# Side-chain replacements in a minibinder against a Cytophagales DUF4412 domain-containing protein

Target, a DUF4412 domain-containing protein from Cytophagales: MKIILLACTLLSAGFISPKAGPWFSGKIVYHNTFKTLAGQDISDKLAPVFGSDDPYYIGDNNYKMYTENKQLVELYTGATNEFRFFVKGQAMPVLDAAKGTPGTVKLLTQTATVAGYACQSLEITNEADGTQTVFFYAPKLRVNPERFTKHAMGDFYTYLKASNGALPLRMVVTNTKQGFSMTSEATSVTPMPLTAADFTVEAPAR

Starting design, an 81-residue minibinder: SVKEQTEFPAERFLRKIEENREKYTPKLRRKMREAANELLEILEASDGASEEKRLFEKFIEFLEEVLRLIIEDEEEEVRKQ

The predicted pose of the binder on its target:
Amino acid sequence: MKIILLACTLLSAGFISPKAGPWFSGKIVYHNTFKTLAGQDISDKLAPVFGSDDPYYIGDNNYKMYTENKQLVELYTGATNEFRFFVKGQAMPVLDAAKGTPGTVKLLTQTATVAGYACQSLEITNEADGTQTVFFYAPKLRVNPERFTKHAMGDFYTYLKASNGALPLRMVVTNTKQGFSMTSEATSVTPMPLTAADFTVEAPAR
Amino acid sequence: SVKEQTEFPAERFLRKIEENREKYTPKLRRKMREAANELLEILEASDGASEEKRLFEKFIEFLEEVLRLIIEDEEEEVRKQ
Repeated sequence: MKIILLACTLLSAGFISPKAGPWFSGKIVYHNTFKTLAGQDISDKLAPVFGSDDPYYIGDNNYKMYTENKQLVELYTGATNEFRFFVKGQAMPVLDAAKGTPGTVKLLTQTATVAGYACQSLEITNEADGTQTVFFYAPKLRVNPERFTKHAMGDFYTYLKASNGALPLRMVVTNTKQGFSMTSEATSVTPMPLTAADFTVEAPAR
Repeated sequence: SVKEQTEFPAERFLRKIEENREKYTPKLRRKMREAANELLEILEASDGASEEKRLFEKFIEFLEEVLRLIIEDEEEEVRKQ
């Protein structure tokens, strides 16, 4: 599994009914920028290949992500704990999301306001992946972390356990093996009802 | 089928390089085109359905190579300053 794609696969979670939860369901659009480790902005050189904006959808125990051109890139099905990656609309071999080596969590004191939400922060260092990620997460946008206990890939459950289900609105990934950093930042958050039918290959982007 | 879908990604990449040519040095454009053409040749030569995992791995290697080329070119340009 390649490190860029792993960095793009981190995030998100779903709901069960209802412990009347205030569990979030909806769309978050992330904007991505890239730098070399020396701090040179290479975003304009990468955007034609990798895109800049990723619409991301989460509901219950499922999530999906698109490119800015509405091509499906990721689909996670919580009922089977299966992760699917797509290249230009074609499904790749299904991955077992239970596979992953957990990183080390450190709670941080930094705060930020992102997309109008007050955020706290934490860091996950994953030596197996060569990554260090700082997450700015919004306590008011929560999913149920217990729906993701089997999702080890990409530090997904490690993150949700540490944030108590709060969704990240900014992620700063430093990848020392490939020599870059990426910032992924929410530019919009749109609550909406989503069901399992929205998380199939055939479902349209909403 | 697989050739058509795989040509679509590789052809789109080549078009994106040309549409954005001002963002890249001539040397970087050439190296990125060479990588895309190598991927296209692999995809055109393949049986497709029986090689799906291998083709996916080649596509991932291609993306990592493009990233490496861009980083390397940027570091070289900084050193000239």

The site combined a hydrophobic surface (target Ile42, Leu46, Val49, Phe50, Phe85, Val87, Met92 and Phe180) with polar residues, including target Lys45, Lys88 and Gln90. The binder engaged it through helix 1, helix 3 and the loop residue Tyr24. All structures and binding effects described here were computed, not measured. Each mutant was built on and compared with the working design, initially the starting sequence.

## Arginine 12 to phenylalanine, tyrosine 24 to asparagine, glutamate 64 to tyrosine, valine 78 to glutamine

Once these four replacements were introduced, the binder became far weaker in the prediction. It could not be placed reliably, so its new contacts were unknown. Binder Tyr24 had hydrogen-bonded to the backbone of target Lys45, while Arg12, Glu64 and Val78 had lain by target Lys88, Lys2 and Gln40, respectively. No single replacement could be blamed, and none was kept.

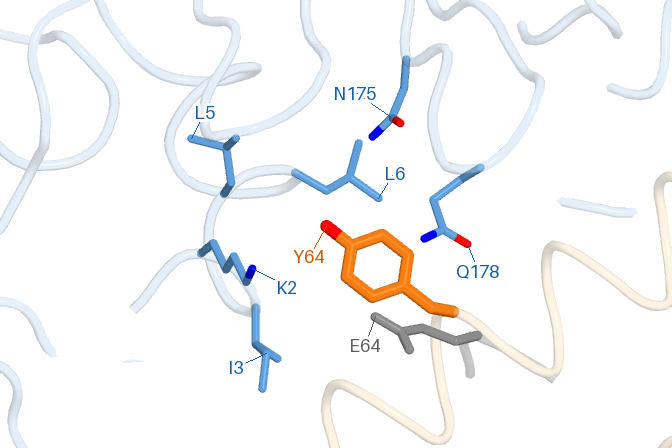
Glutamate 64 to tyrosine, with the old side chain gray, the new one orange and target residues, including Lys2, Ile3 and Gln178, blue. These views use one predicted model apiece and draw its polar contacts as dashes; the discussion ignores those that don't recur across predictions.

## Phenylalanine 8 to glutamate

Given phenylalanine 8 to glutamate, the binder was expected to bind the target about as well as before. On helix 1, Phe8 had only grazed target Lys88, whereas Glu8 lay against it and formed a salt bridge. The cost of desolvating both charges may have offset their attraction. The working design stayed unchanged.

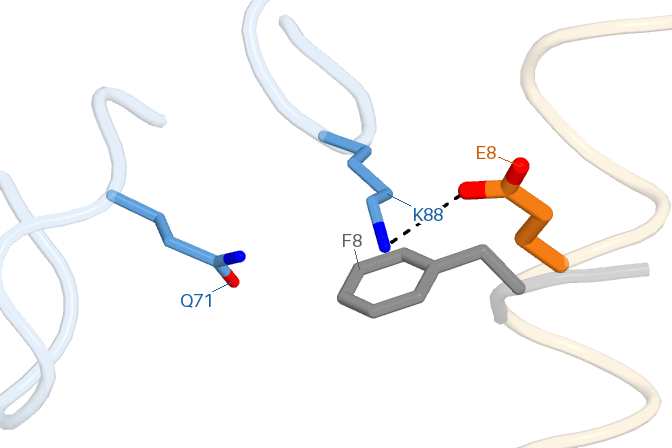
Phenylalanine 8 to glutamate, with target Gln71 and Lys88.

## Glutamine 5 to alanine

The predicted effect of glutamine 5 to alanine was favorable for binding. Ala5 preserved the contact with target Gln90, and binder Val2 now reached target Met92. Binder Pro9 and Arg12 no longer lay close to target Lys88. The smaller, helix-favoring alanine may have let helix 1 settle differently, easing repulsion between the arginine and lysine. This mutant became the working design.

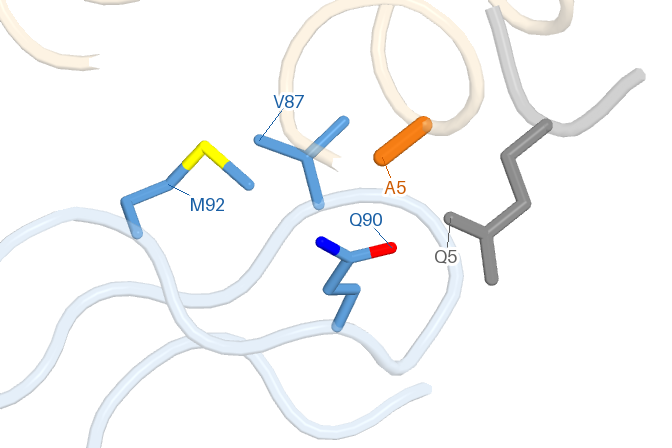
Glutamine 5 to alanine, with target Val87, Gln90 and Met92.

## Asparagine 20 to serine

With asparagine 20 to serine engineered in, the binder was modelled as a looser partner for the target. Asn20, on helix 1, had rested against target Pro48, which the shorter serine scarcely reached. Binder Lys16 gained contact with that proline but apparently did not compensate. Asn20 was retained.

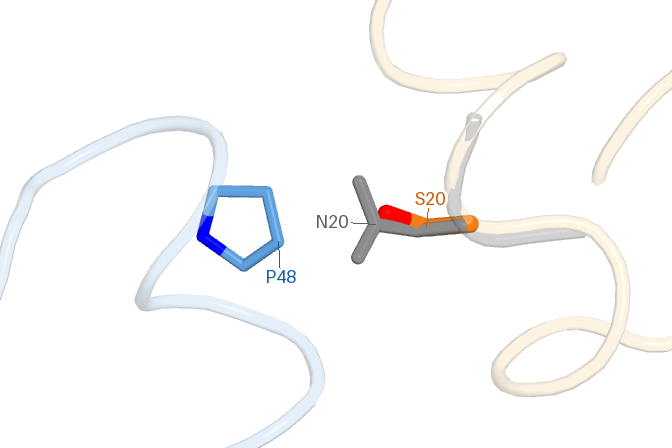
Asparagine 20 to serine, with target Pro48.

## Serine 1 to leucine

In the modelled complex, serine 1 to leucine was an affinity-reducing change. The backbone of binder Ser1 had hydrogen-bonded to target Gln90, whereas Leu1 made no persistent contact. Binder Val2, Ala5 and Phe8 also lost contacts, although Pro9 and Leu63 gained them with target Lys88 and Ile4. The bulkier residue probably unseated the binder's N-terminus, and it was not kept.

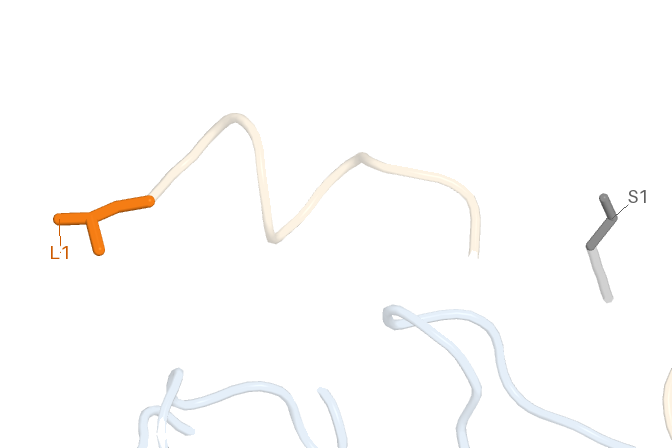
Serine 1 to leucine, with the previous binder superimposed on the new pose.

## Phenylalanine 8 to tryptophan, glutamate 52 to isoleucine, isoleucine 60 to leucine, isoleucine 71 to histidine

Once this set was introduced, predicted binding became far weaker. Binder Phe8 and Ile60 had contacted target Lys88 and Ile3, while Glu52 and Ile71 had only brushed the target, near its Pro93 and Phe180. No dependable model of the complex emerged, leaving the loss unexplained. The set was discarded.

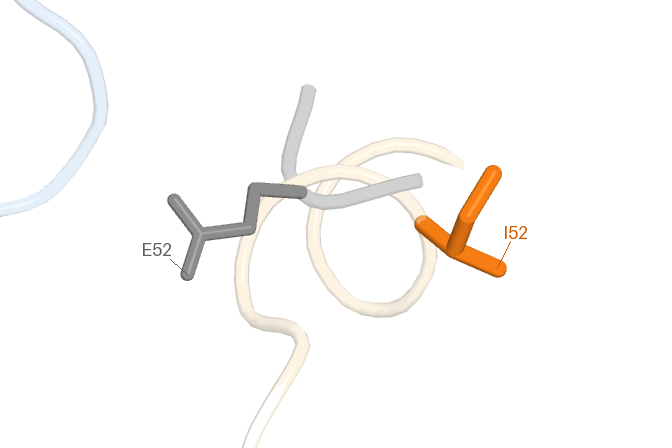
Glutamate 52 to isoleucine, with the mutant superimposed on the earlier design's pose.

## Phenylalanine 8 to tryptophan, tyrosine 24 to phenylalanine, leucine 63 to methionine, isoleucine 70 to leucine

Given these four replacements, the binder was expected to bind the target far worse. Binder Trp8 still met target Lys88, but Phe24, lacking the tyrosine hydroxyl, lost both the hydrogen bond and the packing with target Lys45. Met63 contacted target Val49 instead of Phe50, and Leu70 gave up most of isoleucine's contact with target Ile42, Lys45 and Leu46.

The binder shifted, gaining contacts with target Gln178, Gly179 and Phe180 while its Phe13 and Asn20 disengaged. Seemingly conservative replacements had together altered the fit, though their separate effects were unresolved. None was carried forward.

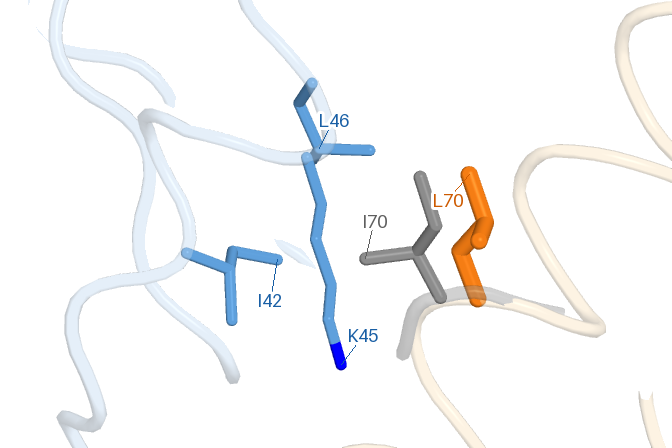
Isoleucine 70 to leucine, with target Ile42, Lys45 and Leu46.

## Valine 2 to tyrosine, lysine 16 to phenylalanine, tyrosine 24 to glutamate, leucine 63 to tryptophan

The computed effect of this combination was strongly unfavorable for binding. Binder Val2, Tyr24 and Leu63 had engaged target Met92, Lys45 and Phe50, respectively, and Lys16 had skimmed target Pro48. Crowding by tryptophan and loss of the Tyr24 hydrogen bond were plausible causes, but the mutant's position was too uncertain to confirm either. The working design was retained.

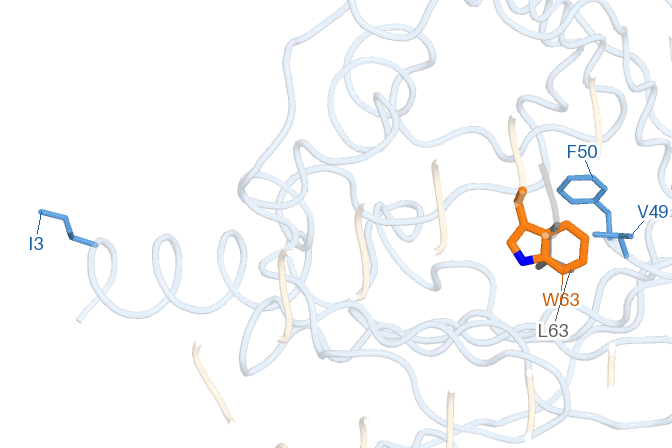
Leucine 63 to tryptophan, with target Ile3, Val49 and Phe50.

## Glutamate 74 to glutamine

With glutamate 74 to glutamine engineered in, the binder was predicted to be an essentially unchanged partner. Gln74, on helix 3, preserved the packing against target Thr36, Gln40 and Ile42, and a hydrogen bond replaced the salt bridge to target Lys45. Binder Ala5 also met target Val87. A similarly shaped amide thus appeared able to stand in for the charge. Glu74 stayed in the working design.

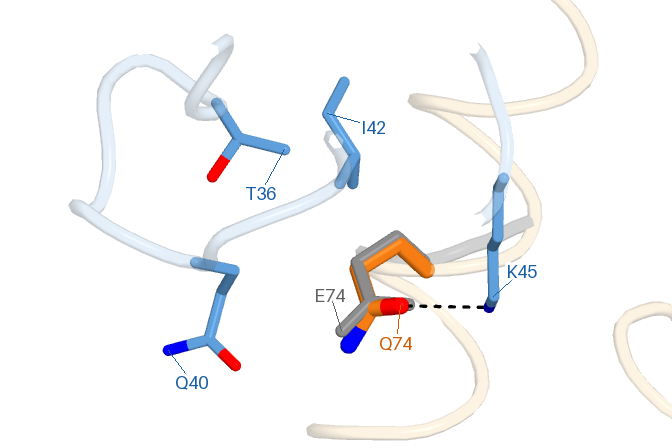
Glutamate 74 to glutamine, with target Thr36, Gln40, Ile42 and Lys45.

## Glutamate 64 to histidine

In the modelled complex, glutamate 64 to histidine was roughly affinity-neutral. Glu64, on helix 3, had lain against target Lys2 and Ile3. His64 kept the lysine contact and hydrogen-bonded to its backbone but lost the isoleucine, apparently an even exchange. It was not adopted.

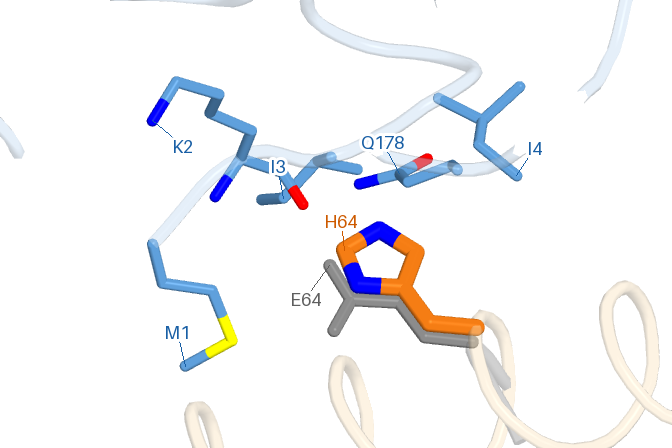
Glutamate 64 to histidine, with target Met1, Lys2, Ile3, Ile4 and Gln178.

## Phenylalanine 8 to glutamate, with Ala5 present

Once phenylalanine 8 to glutamate was introduced alongside Ala5, predicted binding became neither appreciably tighter nor weaker. Glu8 contacted target Lys88 as phenylalanine had, this time without a salt bridge, and binder Ile71 gained contact with target Phe180. The aromatic ring seemed dispensable, but the working design kept Phe8.

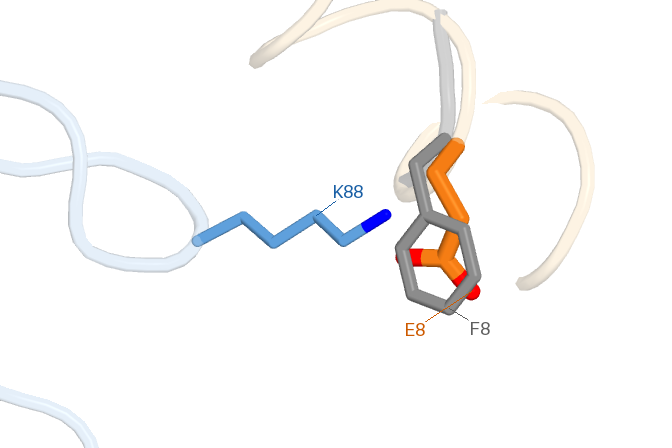
Phenylalanine 8 to glutamate, with target Lys88.

## Lysine 53 to isoleucine, isoleucine 60 to methionine, leucine 67 to phenylalanine, isoleucine 71 to glutamine

Given these helix 3 replacements, the binder was expected to bind much worse. Binder Leu67 had fitted against target Leu46 and Phe180, and Ile60 against target Ile3, while Lys53 and Ile71 had made only glancing contact. A rigid ring at 67 or a polar amide at 71 may have suited this hydrophobic patch poorly, but no credible binding arrangement was available to check. The mutant was set aside.

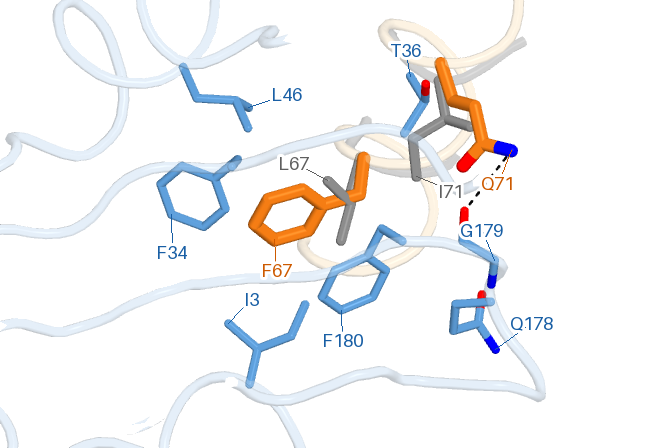
Leucine 67 to phenylalanine and isoleucine 71 to glutamine, with target residues including Thr36, Leu46 and Phe180.

## Phenylalanine 13 to leucine

The predicted effect of phenylalanine 13 to leucine was favorable for binding. Both side chains rested on target Val49, but with leucine present, binder Arg12 hydrogen-bonded to that valine's backbone. Binder Ala5 and Lys16 also gained contacts with target Val87 and Pro48. The smaller hydrophobic residue may have allowed helix 1 to sit closer. Leu13 joined Ala5 in the working design.

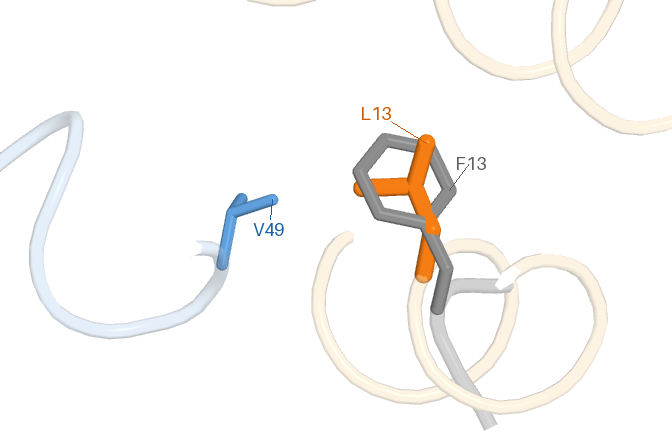
Phenylalanine 13 to leucine, with target Val49.

## Valine 2 to leucine, threonine 6 to lysine, valine 66 to tyrosine, glutamate 74 to tyrosine

With this set engineered in, the binder was modelled as a far looser partner. Binder Val2 and Val66 had contacted target Met92 and Phe50, Thr6 had grazed target Val87 and Met92, and Glu74 had paired with target Lys45. Added bulk, or a charge facing hydrophobic residues, could have interfered, although the mutant's placement remained unresolved. None of the replacements was kept.

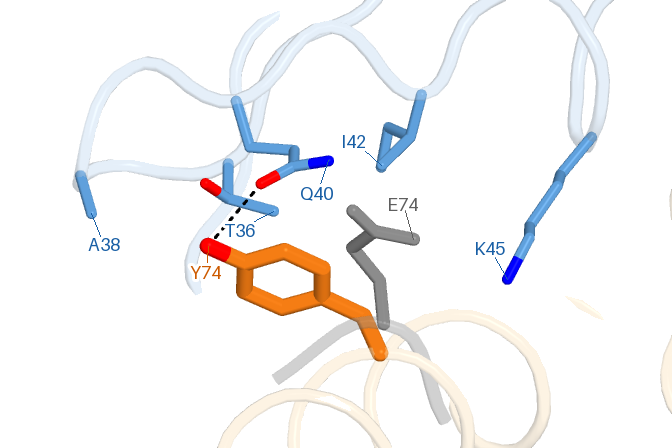
Glutamate 74 to tyrosine, with target Thr36, Ala38, Gln40, Ile42 and Lys45.

## Valine 2 to aspartate, lysine 53 to arginine, phenylalanine 59 to isoleucine, isoleucine 71 to valine

In the modelled complex, this combination was strongly affinity-reducing. Binder Asp2 lost valine's contact with target Met92, and Ser1 lost its hydrogen bond to target Gln90. Neither Ile59 nor Ala5 retained contact with target Val87. Binder Arg53 and Glu52 now packed against target Pro93, and Val71 met target Gly179 instead of Phe180. Poorer coverage of target Val87 and Met92 probably outweighed these gains. The set was not carried forward.

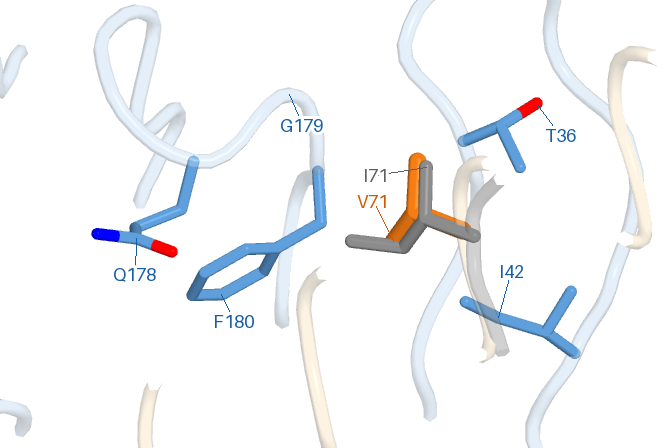
Isoleucine 71 to valine, with target Thr36, Ile42, Gln178, Gly179 and Phe180.

## Threonine 6 to leucine, phenylalanine 8 to glutamate, proline 9 to tyrosine, arginine 12 to aspartate

Once these helix 1 replacements were introduced, predicted binding became tighter. Binder Leu6 packed against target Val87 and Met92, which threonine had scarcely reached. Tyr9 kept proline's contact with target Val87, added target Lys88 and hydrogen-bonded to the backbone of target Val49. Asp12 exchanged arginine's hydrogen bonds to the target backbone at Pro48 and Val49 for a salt bridge with target Lys88, which binder Glu8 also contacted. Binder Ala5 and Val66 lost their contacts with target Val87 and Phe50.

Fuller hydrophobic packing, complementary charge and removal of a proline from the helix could all have contributed. Only Glu8 had been examined alone, with little predicted effect, so the gain belonged to the set. All four were kept.

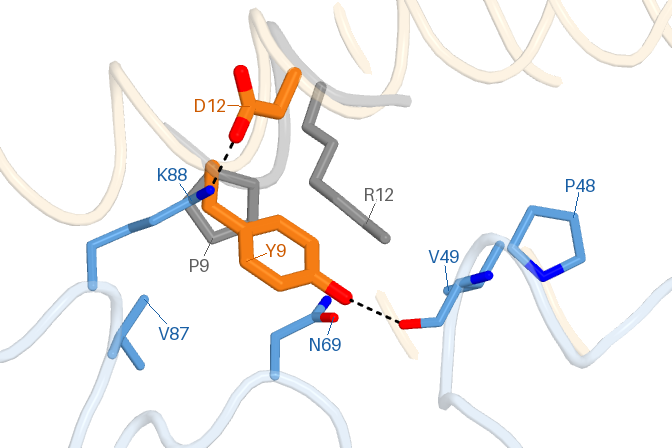
Proline 9 to tyrosine and arginine 12 to aspartate, with target Pro48, Val49, Asn69, Val87 and Lys88.

## The final design and the target's preferences

The best design carried Ala5, Leu6, Glu8, Tyr9, Asp12 and Leu13, all on helix 1, and was predicted to bind far better than the starting design.

Final design: SVKEALEEYAEDLLRKIEENREKYTPKLRRKMREAANELLEILEASDGASEEKRLFEKFIEFLEEVLRLIIEDEEEEVRKQ

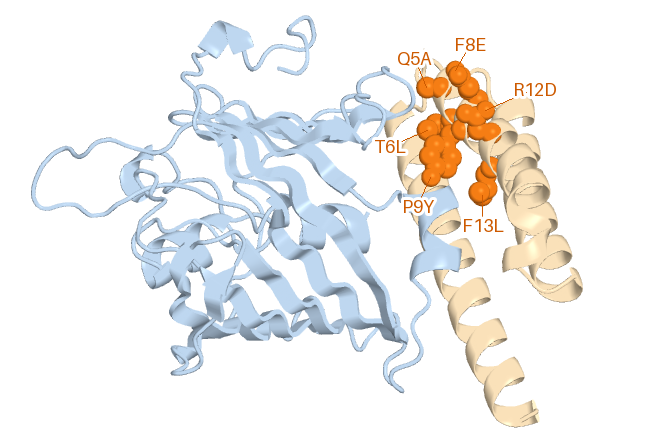
The final complex, with the target pale blue, the binder pale orange and side chains that differ from the start shown as orange spheres.

On binder helix 1, the predictions favored a small residue at 5 beside target Gln90, leucine over phenylalanine at 13 against target Val49, and asparagine over serine at 20 against target Pro48. As a group, they favored an aliphatic residue at 6 over target Val87 and Met92, a tyrosine at 9 able to both pack and hydrogen-bond, and an acid at 12 facing target Lys88. At the N-terminus, serine was preferred to leucine, and the neighboring Val2 covered target Met92.

Helix 3 carried much of the hydrophobic interface: binder Phe56 against target Phe85, Met92 and Pro93; Phe59 against target Val87; Leu63 against target Phe50; and Leu67 and Ile70 around target Leu46. Binder Tyr24 and Glu74 held target Lys45 through polar interactions. Glutamine at 74, histidine at 64 and glutamate at 8 were each tolerated without predicted benefit, so a new polar contact did not by itself make a better design.

The predictions argued against combinations that removed binder Tyr24, reshaped the hydrophobic face of helix 3, or placed charges opposite target Val87 and Met92. These cautions came from mutants with several replacements and did not establish the cost of any one alone.